Ranking minibinder variants against a DinB-like domain-containing protein

The target is a DinB-like domain-containing protein from Actinomycetes.

Target sequence: MEPWGAALYGDPCEACGFDWSLTPQEALGWVSGWGPRLAEVTAGAEGTERRPPRRWSVTEYVCHVGDNLRQWSERVQSALLAQQPAVGGYDPDALAAARGYAALPLPVAAWSSRLAATTWVEVLGRALHDNVELQHVTRGTQTAADVARNNCHDAHHHLWDIEQILSLRL

Starting binder sequence: MLSEKQKEYHREYAQFLKALAREAIKDMKAANEARGGGEAADEEFEEFKRGVKWQLRIQARETGNEALFEAIAELFGD

The predicted pose of the binder on its target:
């Protein structure tokens, strides 16, 4: 059983300060603001900026956030519609390479992540209303609230990564 | 495989994505025209369109959303 959420990142998150007591509805609210928030953070950015030892460029982090929201939306939507097998982890570095995150123009990545956030908010809202649960192969049973918080943290955490790459003085 | 309800969701979602992609392309084209066009701006616009198409194709492939492949073809004239 691998740790996740606060057990893995601390409470609040030791890096990005994410407060795990945030309600699922607050998580939906935060993610619904992803587009404007990302636009503000990445204003003037090229997207190719990197700052080791961070694993990715600005654009790659944006793509990752978008794909994480999208993947979980599909998992939750499948659960809403009936029986789905247990879900597992995925290899984010392998996915980034396979999908060519590094080569995507930042405006496309930003647009795609905004679309993912919009879809996610709608799907998670329904999952919370219906009290959906998922079975995760290494984390056990996850409620819609668990998913909402964990996915919101992923976006919050990686916006922090993007800020660290770009901000330096902000 | 996919239930009838999942297929219906895929069709509705495909139309939603198509509408949002059309709007994004329209906005980017208007921005290009506002700059007076030119070779560099036209190339940026075409790169944006290719990126949008690529992103939608990835989503269609990964989810098995056949309606999305059809929506992409309609949007891009394939």
């Amino acid at each position: 059983m691998e740790p996740w959420g606060a057990a893995l990142y601390g409470d609040p998150c030791e890096a990005c300060g994410f407060d795990w007591s945030l309600t699922p509805q607050e998580a939906l609210g935060w993610v619904s603001g992803w587009g404007p928030r990302l636009a503000e953070v990445t204003a003037g950015a090229e997207g190719t900026e990197r700052r080791p030892p961070r694993r990715w460029s600005v654009t790659e982090y944006v793509c990752h956030v978008g794909d994480n929201l999208r993947q979980w939306s599909e998992r939750v939507q499948s659960a809403l519609l009936a029986q789905q097998p247990a879900v597992g982890g995925y290899d984010p570095d392998a996915l980034a390479a396979a999908r060519g995150y590094a080569a995507l123009p930042l405006p496309v990545a930003a647009w795609s992540s905004r679309l993912a956030a919009t879809t996610w908010v709608e799907v998670l809202g329904r999952a919370l209303h219906d009290n959906v649960e998922l079975q995760h192969v290494t984390r056990g049973t996850q409620t819609a609230a668990d998913v909402a918080r964990n996915n919101c943290h992923d976006a919050h955490h990686h916006l922090w990564d993007i800020e660290q790459i770009l901000s330096l003085r902000l | 495989m996919l239930s009838e309800k999942q297929k219906e969701y895929h069709r509705e979602y495909a139309q939603f994505l198509k509408a949002l992609a059309r709007e994004a392309i329209k906005d980017m084209k208007a921005a290009n025209e506002a700059r007076g066009g030119g070779e560099a701006a036209d190339e940026e616009f075409e790169e944006f369109k290719r990126g949008v198409k690529w992103q939608l194709r990835i989503q269609a492939r990964e989810t098995g959303n056949e309606a999305l492949f059809e929506a992409i073809a309609e949007l891009f004239g394939d």

All the structures and outcomes here are computed predictions, and none has been checked by experiment.

What does I58Y do to the starting binder, where I58 on helix 2 rests against the target's R99? The design ranks far lower. It has no reliable predicted placement on the target, so there are no new contacts to explain the drop. Tyrosine is larger than isoleucine, but whether size matters here is unclear. The starting design remains the incumbent, the best so far and the base for the next mutation.

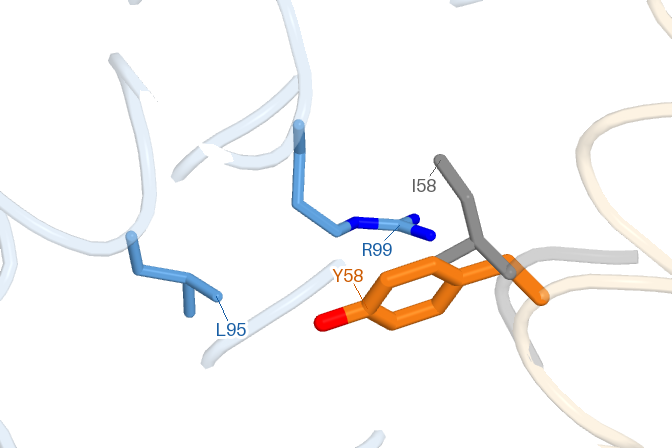
I58Y beside the target's L95 and R99, with the old side chain in gray, the new one in orange and target residues in blue. Only one of the repeated predictions is pictured each time, with dashes for its possible hydrogen bonds; the discussion ignores those that don't recur across predictions.

How does G51L/Q59F fare? Both positions are on helix 2, where G51 grazes the target's L104 and V108 and Q59 lies against its R70. This design is far inferior by the score, and its pose is uncertain. Both mutations add hydrophobic bulk, which might crowd the helix off the target, but the pair cannot show which is responsible. Neither is kept.

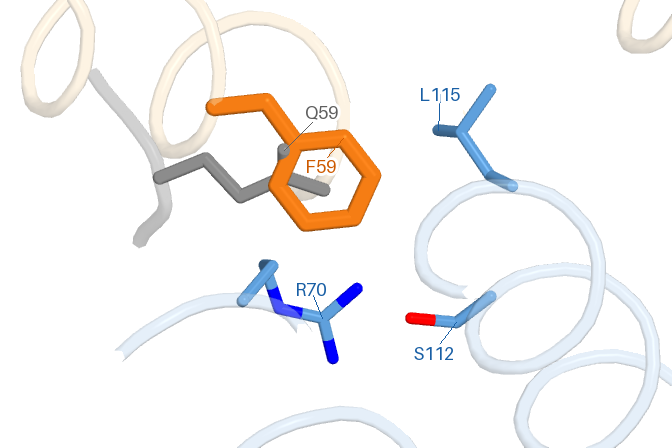
Q59F with the target's R70, S112 and L115.

What about W54Q/E62D, also on helix 2? W54 only brushes the target's R99 and L104, while E62 lies along R99 and forms a salt bridge with it. The design ranks higher and becomes the incumbent. Q54 keeps a light touch on L104, and the shorter D62 holds the salt bridge without the packing. The gain comes even though the binder's R61 now sits near the similarly charged R99. Replacing a large, little-used aromatic group may help, as may a more compact salt bridge, but neither mutation can be credited alone.

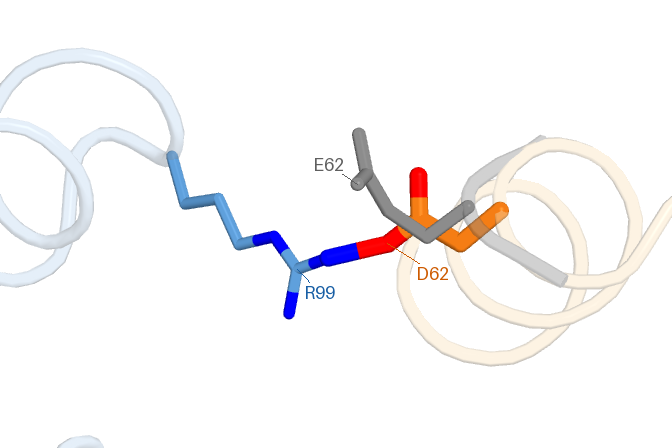
E62D next to the target's R99.

Where does E12R/Q59N land? E12, on helix 1, makes no consistent contact with the target, and Q59 leans on the target's R70. It ranks far lower than the incumbent. R12 also stays clear of the target, N59 hardly reaches R70, and the binder's Y13 loses its hydrogen bond to the target's T119. Asparagine may be too short for position 59, although the charge reversal at position 12 could also contribute.

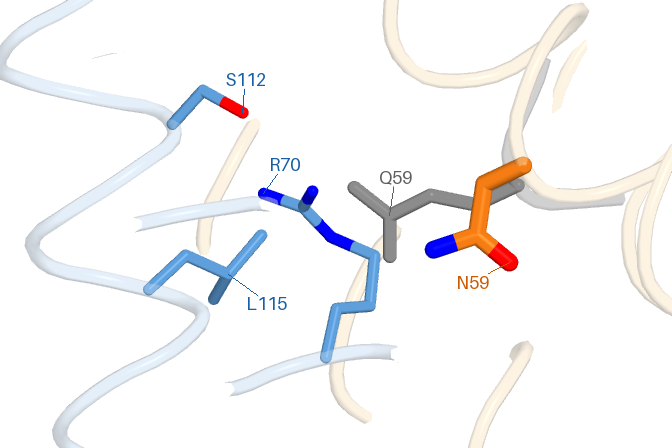
Q59N among the target's R70, S112 and L115.

What happens with F48W, where the helix 2 phenylalanine sits against the target's P107 and V108? By the score, the result is far inferior. No dependable pose emerges, so the reason is a guess: this small hydrophobic patch may fit a phenyl ring but leave too little room for tryptophan's wider indole. F48 stays.

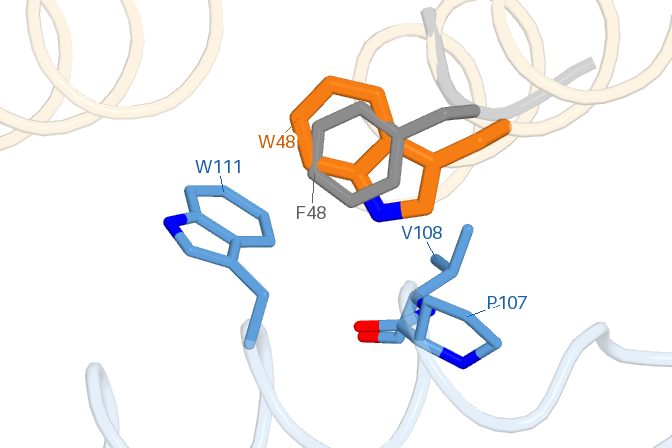
F48W, with the variant laid onto the earlier design's pose, near the target's P107, V108 and W111.

How does Y13N/E47S compare? Y13 on helix 1 both packs against and hydrogen-bonds to the target's T119, and E47 on helix 2 rests on P105 in a target loop. The design ranks lower. N13 has no lasting contact with the target, and S47 only skims P105. Each shorter side chain gives up contact surface, which probably accounts for the decline, though their shares cannot be separated.

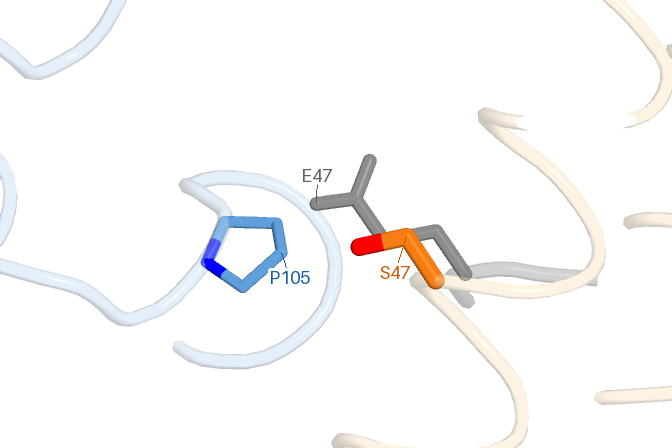
E47S beside the target's P105.

What is the effect of Q59D, which puts an acid where glutamine meets the target's R70? It ranks far lower, and the binder's position becomes uncertain. Aspartate could in principle pair with arginine, but a salt bridge needs the right reach and angle. Like asparagine, aspartate is a carbon shorter than glutamine, and phenylalanine lacks its polar tip. The designs containing them all fit the idea that this site needs glutamine's length together with its neutral amide, though only Q59D isolates the position.

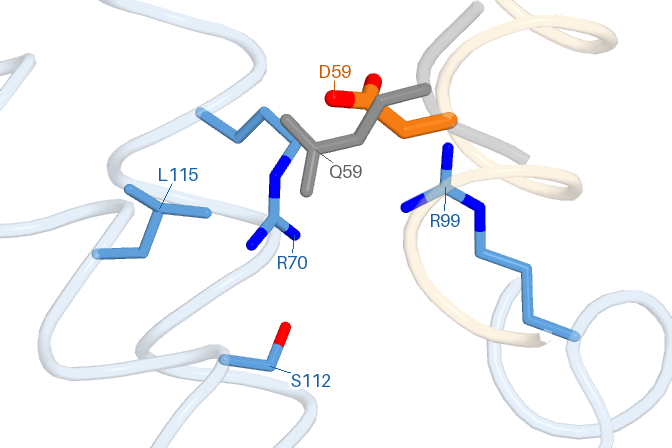
Q59D with the target's R70, R99, S112 and L115.

And Q55E, at a helix 2 glutamine that nestles against the target's S112 and hydrogen-bonds to it? This design is inferior by the score. E55 keeps those contacts and adds salt bridges to the target's R70 and R99. Elsewhere in the binder, Q59 gains a hydrogen bond to S112, and R61 is no longer close to R99. However, E55 also lies near the target's negatively charged D67. That repulsion, along with the cost of stripping water from a charged group, may outweigh the new pairings.

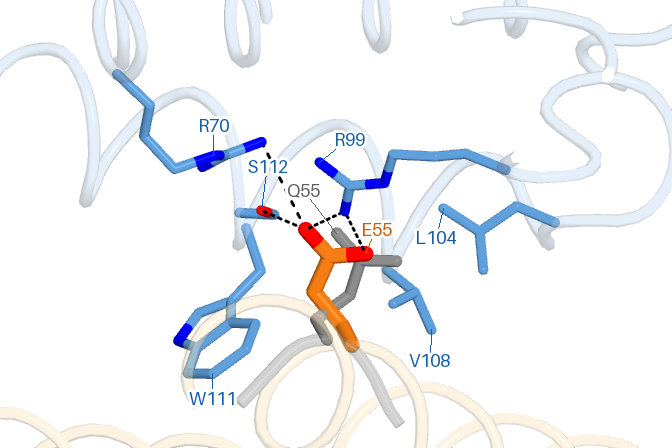
Q55E surrounded by the target's R70, R99, L104, V108, W111 and S112.

What does G51L do by itself, given that the incumbent's G51 just grazes the target's V108? The design ranks far lower and has no trustworthy pose. Leucine here is therefore damaging without Q59F. A likely reading is that helix 2 passes so close to the target that a bulky side chain cannot fit. A residue with little contact can still matter for the room it leaves.

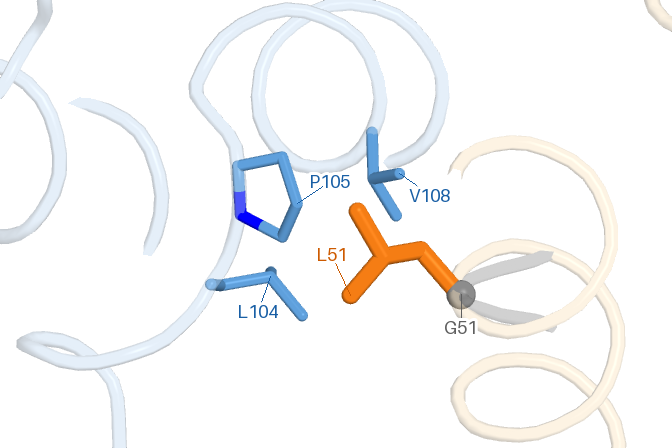
G51L, with the variant laid onto the earlier design's pose, near the target's L104, P105 and V108.

How does Y9K turn out, at a helix 1 tyrosine in light contact with the target's Q77, L81 and R126? It is far inferior to the incumbent by the score. K9 gives up those touches and brings a positive charge close to R126. Repulsion from the arginine is a plausible cause, perhaps compounded by the loss of the aromatic ring.

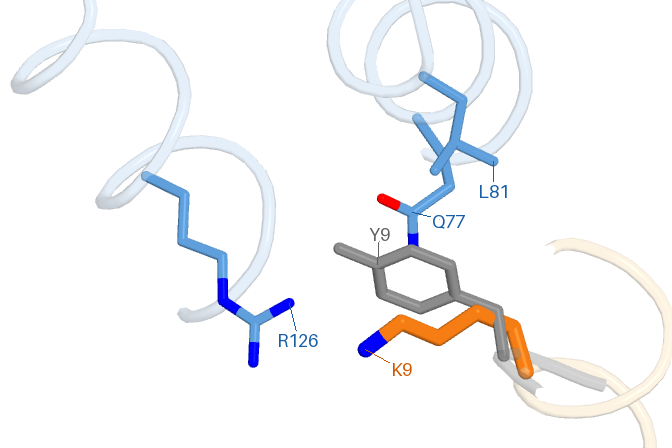
Y9K with the target's Q77, L81 and R126.

What does I58Y do in the binder that carries W54Q/E62D, where I58 still rests on the target's R99? This time the design ranks higher, and it takes over as the incumbent. Y58 lies against R99, and the binder's R61 is no longer near that arginine. An aromatic ring is a good partner for arginine's flat, charged group, and reduced repulsion may help too. Since the same mutation ranks far lower in the starting design, its value depends on its neighbors. Positions 54 and 62 are each about one helical turn away, and their smaller side chains may make room for the ring.

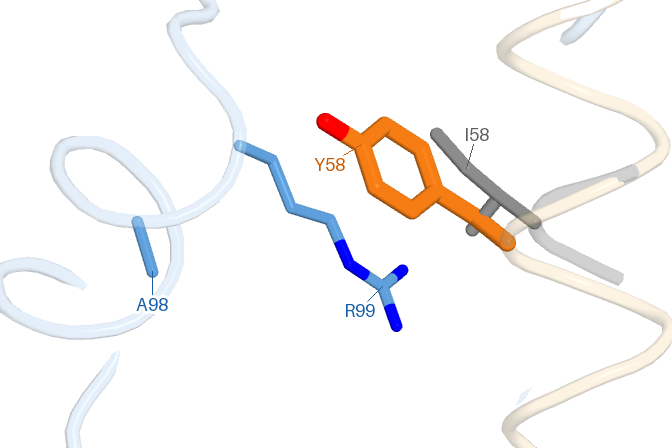
I58Y beside the target's A98 and R99.

What comes of Q6L, near the start of helix 1, where glutamine contacts the target's L81? The design ranks about level with the incumbent, so Q6 is retained. L6 lies against the target's Q77 as well as L81. The binder's S3 gains a hydrogen bond to the L81 backbone and contact with the target's A82, and the binder's Y9 settles onto L81. These extra contacts bring no clear benefit, for reasons the structure does not reveal.

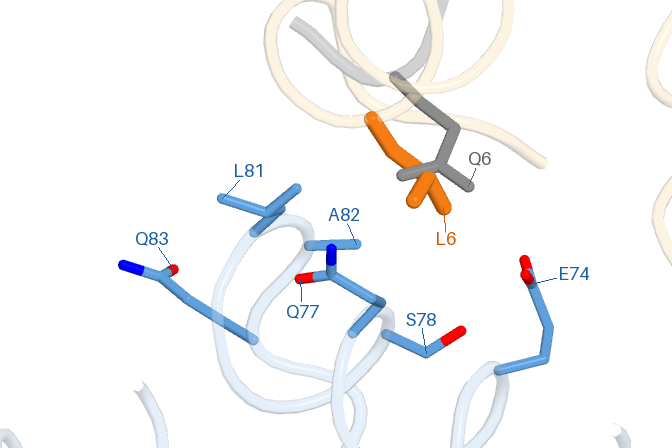
Q6L among the target's E74, Q77, S78, L81, A82 and Q83.

How does L17K/M28I perform? On helix 1, L17 presses against the target's L115, and M28 lightly touches its P107. The pair ranks lower. Neither new residue keeps a stable contact with the target. The binder's F16 picks up the target's T118, while Y13 loses its hydrogen bond to the target's T119. A charged lysine is probably a poor partner for the hydrophobic L115, but M28I may share the blame.

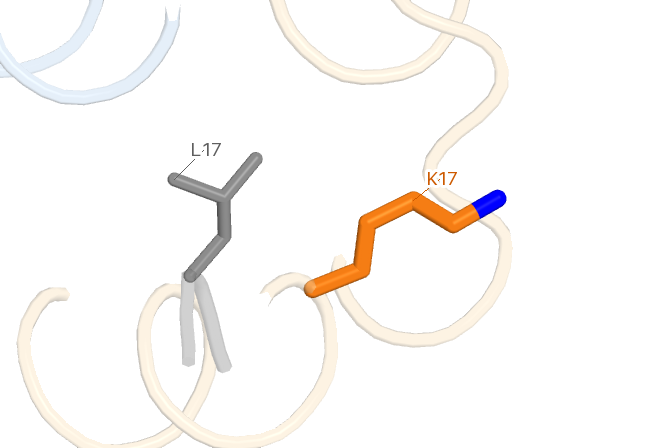
L17K, with the old binder laid onto the new pose and no target residue close enough to be drawn.

What about L17A alone, at the same leucine facing the target's L115? This design is superior by the score and becomes the incumbent. A17 still meets L115, the binder's F16 now lies against the target's L115 and T118, and its Y9 reaches the target's V123. In exchange, Y13 loses its hydrogen bond to the target's T119, and Q55 and Q59 stop packing against the target's L104 and R70, respectively. Alanine favors helices and, unlike lysine, is small and nonpolar, so it may let helix 1 settle in a way that brings its aromatic residues into play.

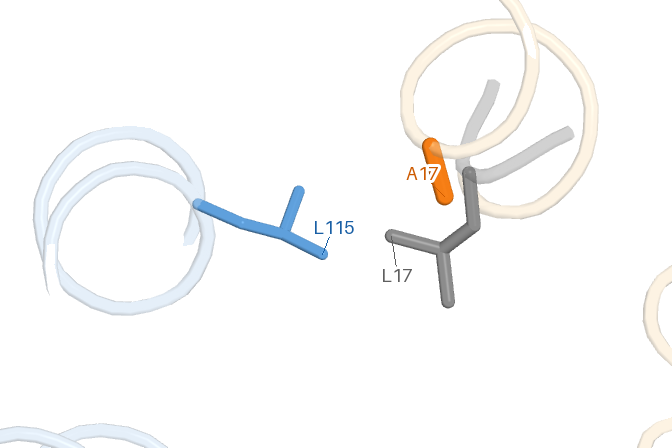
L17A next to the target's L115.

Where does A21V stand, one turn along helix 1, at an alanine lying against the target's W111? It ranks lower, and A21 stays. V21 still contacts W111, and the binder's F48, V52 and Y13 gain contacts with the target's W111, V108 and R70, respectively, the last a hydrogen bond. But the binder's A24 comes off W111, M28 leaves the target's P107, and Q55 loses its hydrogen bond to the target's S112. The branched valine seems to act as a wedge, shifting a surface that fits closely around alanine.

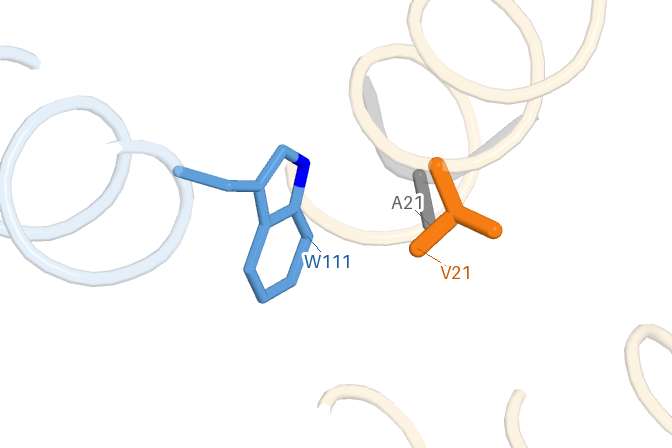
A21V against the target's W111.

The best design overall carries L17A/W54Q/I58Y/E62D. It ranks far higher than the starting design, and its interface is predicted with confidence.

Final binder sequence: MLSEKQKEYHREYAQFAKALAREAIKDMKAANEARGGGEAADEEFEEFKRGVKQQLRYQARDTGNEALFEAIAELFGD

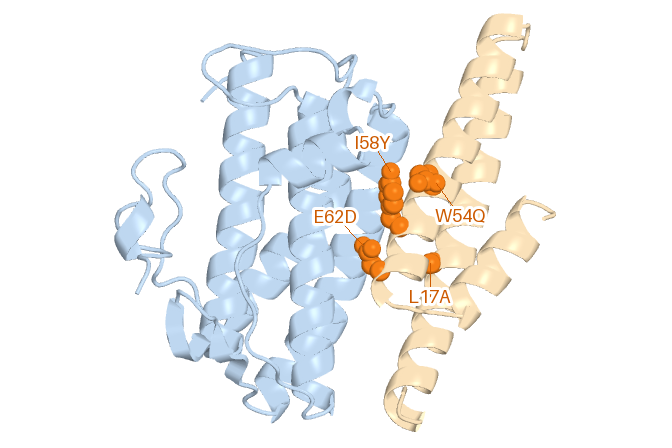
The whole final complex, with the target in pale blue, the binder in pale orange and the side chains that differ from the start as orange spheres.

The predictions favor a binder that fits closely over the target's hydrophobic P107, V108, W111 and L115. The binder's A21, A24, V52 and L56 gather around W111, which also makes a hydrogen bond involving the backbone at binder position 20. F16, A17 and L20 cover L115, while F48 covers P107 and V108, with M28 also on P107. Modest size is preferred in this region: alanine over leucine at 17, alanine over valine at 21, phenylalanine over tryptophan at 48 and glycine over leucine at 51.

Around that core, the predictions favor neutral glutamines at binder positions 55 and 59, hydrogen-bonded to the target's S112 and E74. Acids at either position rank lower despite the nearby arginines. The target's R99 is best served by a salt bridge from D62 and the ring of Y58, with that tyrosine favored only in the design carrying W54Q/E62D. On helix 1, Y9 against the target's Q77 and V123 appears worth keeping, as does Y13 against its T119, although the hydrogen bond there is dispensable. Position 6 accepts glutamine or leucine beside the target's L81. Lysine is best avoided at position 9, near the target's R126, and probably at position 17, opposite its L115.